Substitutions in a minibinder against triphosphoribosyl-dephospho-CoA synthase

The starting design was a 67-residue helical minibinder that lay with its first and third helices against triphosphoribosyl-dephospho-CoA synthase from an unclassified Candidatus Altiarchaeales organism. All structures and binding effects reported here came from computation, not experiment.

Target sequence: MLKCDIDSVNLCDAIKLAKAGGLGTANKFDLNNEKLKDDLIKNNLNFYDLLKLSAGKDRLAEELTTGMNITFKHSGVLAGTYEKSNDIFYSIVQTYMIILSKFPDTLIARKCGFDTAKEVSRRAEEVLKGKNSIENFDRYLRGKGNKLNPGTTADIIAACLFVAMLRGLRL

Starting binder sequence: MEYSLRDEARIILVLLRYFAHRGRDGGEEEFYEEYEEAEKRFGREALRRIGLRVLRILVAIYRRLRR

Structure prediction before any mutation:
Amino acid sequence: MLKCDIDSVNLCDAIKLAKAGGLGTANKFDLNNEKLKDDLIKNNLNFYDLLKLSAGKDRLAEELTTGMNITFKHSGVLAGTYEKSNDIFYSIVQTYMIILSKFPDTLIARKCGFDTAKEVSRRAEEVLKGKNSIENFDRYLRGKGNKLNPGTTADIIAACLFVAMLRGLRL
Amino acid sequence: MEYSLRDEARIILVLLRYFAHRGRDGGEEEFYEEYEEAEKRFGREALRRIGLRVLRILVAIYRRLRR
């Protein structure tokens, strides 16, 4: 159960905060634009329906259409790591590695096969255990062809960070 | 455009700070500079694409949590 009041810090508030900042006026995200707001709402309805079709094959889709168990648990891991380290970027990367080590990335699995996705997870665990450096792991992911993009795990990290912020984590 | 794992983590952090910390009565110059630097490094179109993807995820989470 979430401890924070979700309705007091909802997505509309995050969008309003972005538009109130004025950075969008310099030819970027202009969230004051009614067409953009309509497009986001329309695309999200289609996006959720597509996620339901992809559940079981796409870990983000499964998370967003079921209990979000990975997301809620690792939002806690992220916040706890930050409390101990006082380093938000380290905490994000550490949580990223933890998730990737436990849950083979489904984008890698789709593009490169499940055995490759499992190998990436195994190598992520080696980094967590101190058997390899994050620098070497990054190099491995970006090796010849640059085919090992754990994009599904990155999406889950964005979700974890957002949930942590809703629970009171300040960036 | 190609991203390291740490580059991707950096982009996500920059985007969420930008979305969360820009106040109505003013803004934090640090967050503007971070956003602009990411835009220079990764390209405006790529940053917009990632930003829209992040926003879609946030909307999906919000609707999920509202029931």

In helix 1, binder Leu5, Ile12, Leu13 and Leu16 covered a nonpolar stretch of the target including Ile92, Tyr96, Ala158 and Leu161. In helix 3, binder Ile57, Leu58, Ile61 and Leu65 met target Leu60, Met68, Phe72 and Phe162. Binder Arg6 formed salt bridges with target Glu135 and Asp138, and binder Arg53 with target Asp155. Each candidate was made from, and compared with, the best design so far, termed the template. All substitutions were in the binder.

(1) The variant with arginine 17 to asparagine and tyrosine 18 to leucine showed sharply reduced predicted binding. In helix 1, Arg17 had rested on target Leu171, while Tyr18 had contacted target Leu23 and hydrogen-bonded to the Gly24 backbone. The candidate could not be placed reliably; shorter reach or the missing hydroxyl may have contributed.

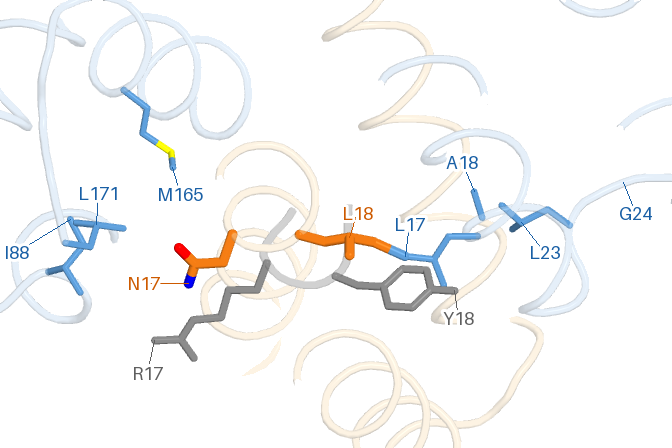
Arginine 17 to asparagine and tyrosine 18 to leucine near target Leu23, Gly24 and Leu171, with old side chains gray, new ones orange and target residues blue. In every panel, a dashed line is a polar contact in that particular model; some don't hold up in repeat predictions, and the text doesn't count them.

(2) For glycine 23 to tryptophan with valine 59 to glutamine, the computed outcome was a large loss. Gly23 had no consistent partner, and Val59 had touched target Asn44. No dependable pose emerged, and the old contacts did not explain why.

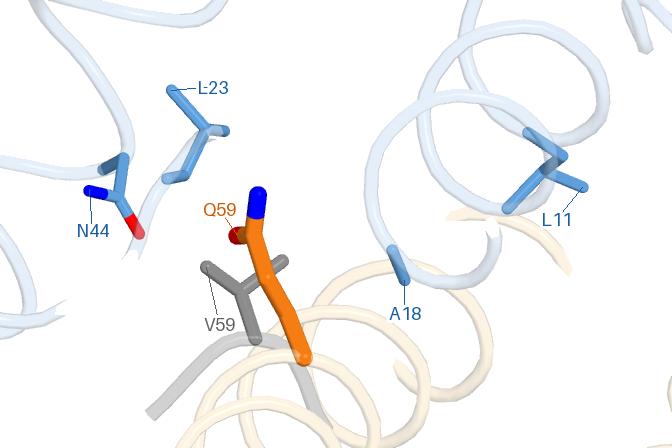
Valine 59 to glutamine near target Leu11 and Asn44.

(3) With serine 4 to asparagine and leucine 13 to valine, the binder was expected to bind far less tightly. Asn4 kept the loop's contact with target Asp138. Val13 met target Phe89 but gave up Ile88, Ile92 and Leu171, and binder Arg6 lost much of its packing. Valine was probably too short for this nonpolar patch.

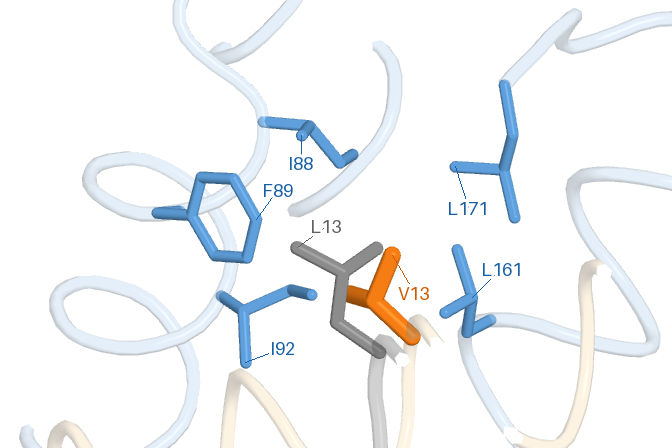
Leucine 13 to valine among target Ile88, Phe89, Ile92 and Leu171.

(4) Isoleucine 12 to glycine with alanine 20 to leucine was judged a major loss for predicted binding. Ile12 had covered target Ala154 and Ala158, whereas Ala20 had only grazed target Met165. The pose became uncertain. Glycine removes a packing side chain and tends to destabilize helices, making it the likelier cause.

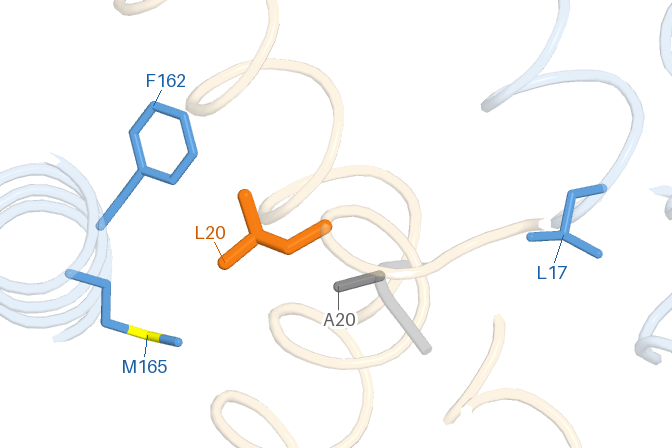
Alanine 20 to leucine near target Phe162 and Met165.

(5) Glutamate 39 to lysine with leucine 65 to aspartate probably cost much affinity, as modelled. Glu39, in helix 2, had lain at the edge of target Lys28, and Leu65 against target Phe72. No reliable arrangement was found. Like charges near the lysine, or a carboxylate against the aromatic ring, could each have been unfavorable.

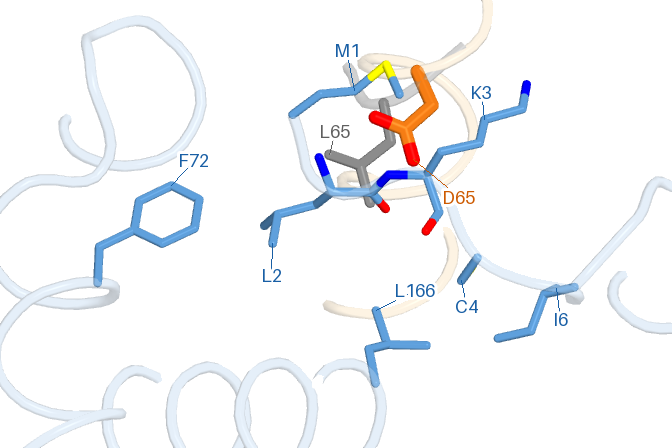
Leucine 65 to aspartate near target Phe72 and Leu166.

(6) The candidate carrying histidine 21 to valine and arginine 24 to aspartate showed greatly reduced predicted binding. His21 had hydrogen-bonded to the backbone of target Leu171, while Arg24 had no regular partner. Valine's side chain cannot make that bond, which may partly explain why no settled pose emerged.

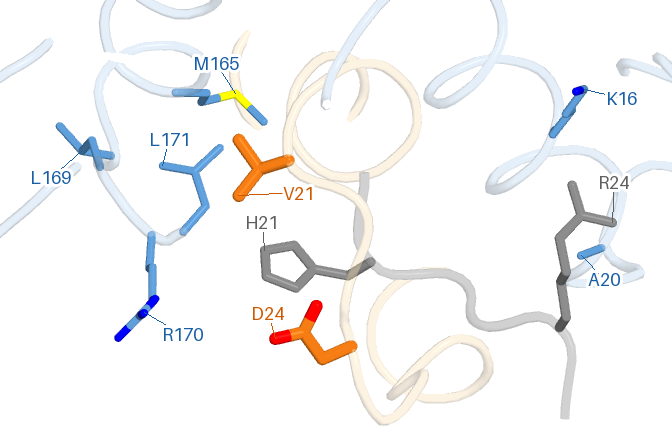
Histidine 21 to valine and arginine 24 to aspartate, overlaid on the template's pose, near target Lys16, Arg170 and Leu171.

(7) The computed outcome for glycine 23 to lysine with glycine 51 to phenylalanine was a steep loss. Gly23 had made no lasting contact, and Gly51, in helix 3, had brushed target Phe29. The candidate's placement was unresolved. The ring may have lacked room, although both candidates that replaced Gly23 fared badly.

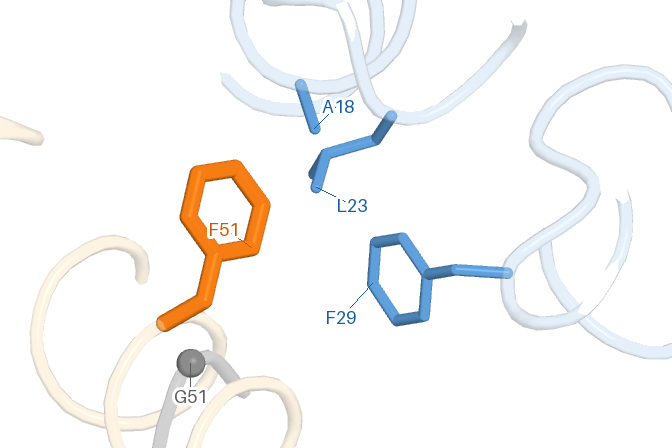
Glycine 51 to phenylalanine near target Leu23 and Phe29.

(8) With alanine 20 to tyrosine and valine 59 to isoleucine, the binder was expected to bind more tightly. Where Ala20 had skimmed target Met165, Tyr20 packed against both Met165 and Phe162. Ile59 gave up target Asn44 and scarcely reached Leu40. The binder shifted, bringing its Leu16 off target Met165 and onto Ala158 and Phe162. An aromatic ring filling nonpolar space was the plausible source of the gain, though it was not tested alone. This candidate became the template.

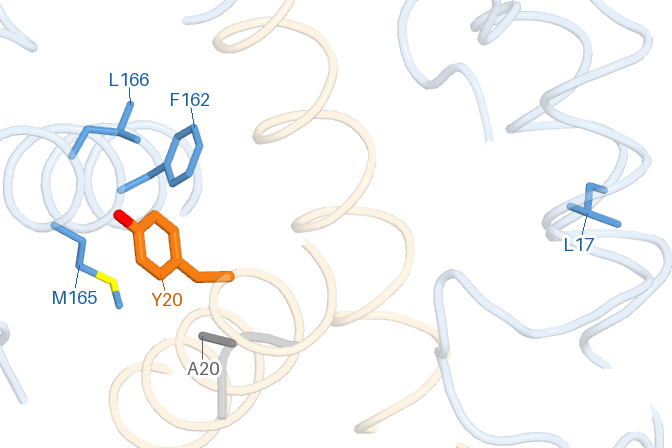
Alanine 20 to tyrosine beside target Phe162, Met165 and Leu166.

(9) Arginine 64 to valine with arginine 67 to lysine left predicted binding essentially unchanged. Val64 retained target Met68 but lost the hydrogen bonds to the backbone of target Leu64 and Thr66. Lys67, in the terminal loop, did not keep the contact with target Tyr48. These interactions appeared dispensable, and the template was retained.

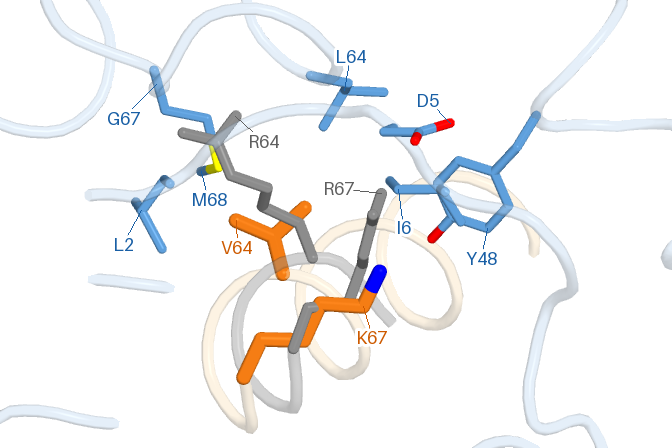
Arginine 64 to valine and arginine 67 to lysine near target Tyr48, Leu64 and Met68.

(10) Glutamate 8 to isoleucine with isoleucine 61 to valine gave a probable gain in computed affinity. Glu8 had lightly touched target Tyr96, Asn149 and Ala154; Ile8 grazed only Ala154. Val61 kept the same target partners, Met68, Ala159 and Phe162, and a shift in pose returned binder Leu16 from target Ala158 to Met165. Removing a charge or trimming bulk may have eased the fit, but the contacts did not distinguish these. Both substitutions entered the template.

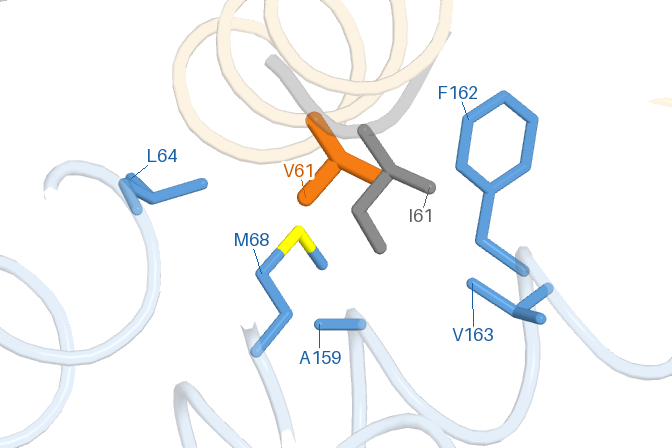
Isoleucine 61 to valine among target Met68, Ala159 and Phe162.

(11) The variant with leucine 5 to glutamate and leucine 16 to alanine showed much weaker predicted binding. Leu5 had lain against target Tyr96 and Phe137, and Leu16 against target Leu161, Phe162 and Met165. No trustworthy pose remained, plausibly because one nonpolar anchor became an acid near target Asp138 and the other was cut short.

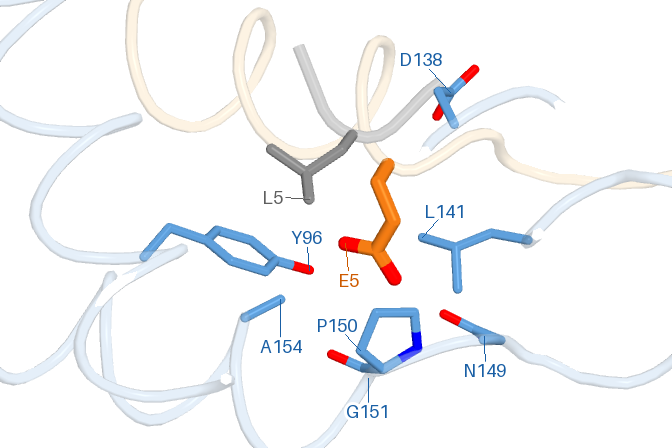
Leucine 5 to glutamate, overlaid on the template's pose, near target Tyr96, Asp138 and Leu141.

(12) For arginine 10 to glutamate with arginine 56 to alanine, the computed outcome was neutral. Glu10 still contacted target Phe89, while Ala56 only brushed target Phe47, on which Arg56 had rested. The pose shifted: binder Arg6 lost its salt bridge to target Glu135, and binder Leu5 and Ala9 gained packing, perhaps in compensation. Neither substitution was kept.

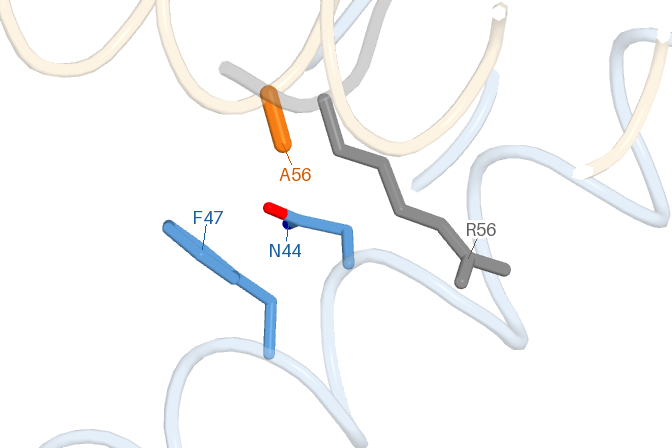
Arginine 56 to alanine near target Asn44 and Phe47.

(13) With leucine 16 to phenylalanine and arginine 17 to tyrosine, the binder was expected to bind much less tightly. Leu16 had sat among target Leu161, Phe162 and Met165, with Arg17 against target Leu171. The candidate had no well-defined pose. Phenylalanine may have crowded the site, though the loss of Arg17 was shared with candidate 1.

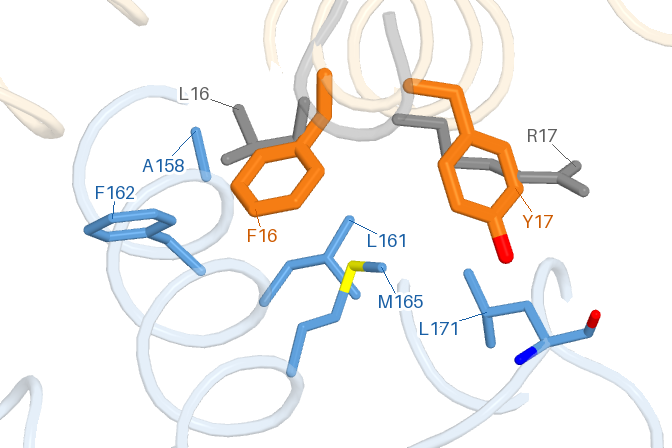
Leucine 16 to phenylalanine and arginine 17 to tyrosine near target Leu161, Phe162, Met165 and Leu171.

(14) Serine 4 to aspartate with tyrosine 20 to alanine was judged a large loss for predicted binding. In this template, Ser4 touched target Arg142, while Tyr20 contacted target Phe162, Met165 and Leu166 and hydrogen-bonded to the Met165 backbone. The candidate could not be positioned with confidence. Removing the ring probably mattered, but the starting design had held a pose with Ala20, so Asp4 may have contributed.

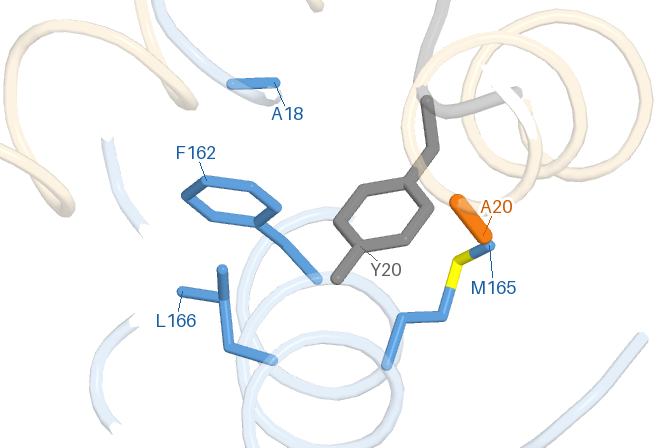
Tyrosine 20 to alanine, overlaid on the template's pose, near target Phe162, Met165 and Leu166.

(15) Arginine 56 to methionine with arginine 63 to phenylalanine probably made no real difference to modelled affinity. Met56 loosened the contact with target Phe47. Arg63 had skirted target Ile41 and Asn44, whereas Phe63 settled on target Asn10 and Leu11 in a shifted pose. The added contacts brought no evident net benefit, and the template stood.

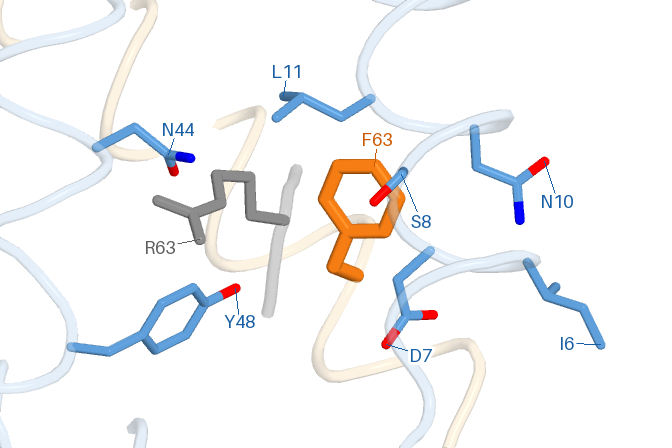
Arginine 63 to phenylalanine near target Asn10, Leu11 and Asn44.

(16) The candidate with arginine 10 to isoleucine and leucine 58 to phenylalanine showed strongly reduced predicted binding. Ile10 kept target Phe89, and Phe58 added target Ala158 to the existing Phe162 contact. The binder moved, losing the Arg17 contact, the Tyr20 hydrogen bond and the Arg6 salt bridge. Since position 10 had tolerated glutamate, the bulkier Phe58 was the likelier cause.

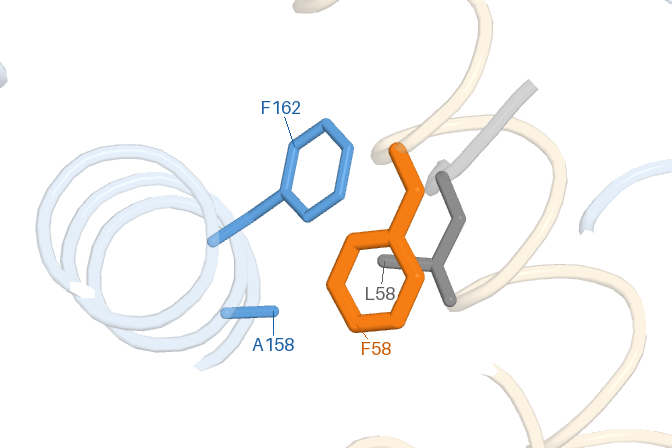
Leucine 58 to phenylalanine beside target Ala158 and Phe162.

The best design was candidate 10, which carried Ile8, Tyr20, Ile59 and Val61. Its interface was modelled with confidence, and it was predicted to bind far better than the starting design.

Final binder sequence: MEYSLRDIARIILVLLRYFYHRGRDGGEEEFYEEYEEAEKRFGREALRRIGLRVLRILIAVYRRLRR

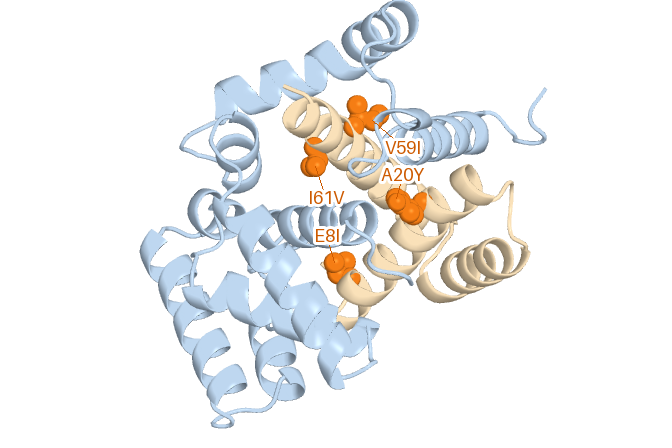
The final complex, with the target pale blue, the binder pale orange and side chains differing from the start as orange spheres.

Substitutions were always paired, so preferences at single positions remained inferences. The predictions favored aliphatic side chains along binder helix 1: Leu5 on target Tyr96 and Phe137, Ile12 on target Ala154 and Ala158, Leu13 on target Ile88 and Ile92, and Leu16 on target Leu161, Phe162 and Met165. They also favored a tyrosine at binder position 20, offering a ring for packing and a hydrogen bond to the target backbone, and the retention of Arg17 and His21 beside target Leu171. In helix 3, they favored modestly sized Leu58 and Val61 around target Phe162, and Leu65 on target Phe72. The salt bridge from binder Arg53 to target Asp155 persisted but was never tested, while binder positions 10, 56, 63, 64 and 67 tolerated some change. The predictions argued against acids at binder positions 5 and 65, shorter side chains at 12, 13 and 16, phenylalanine at 16, 51 or 58, and large replacements for Gly23.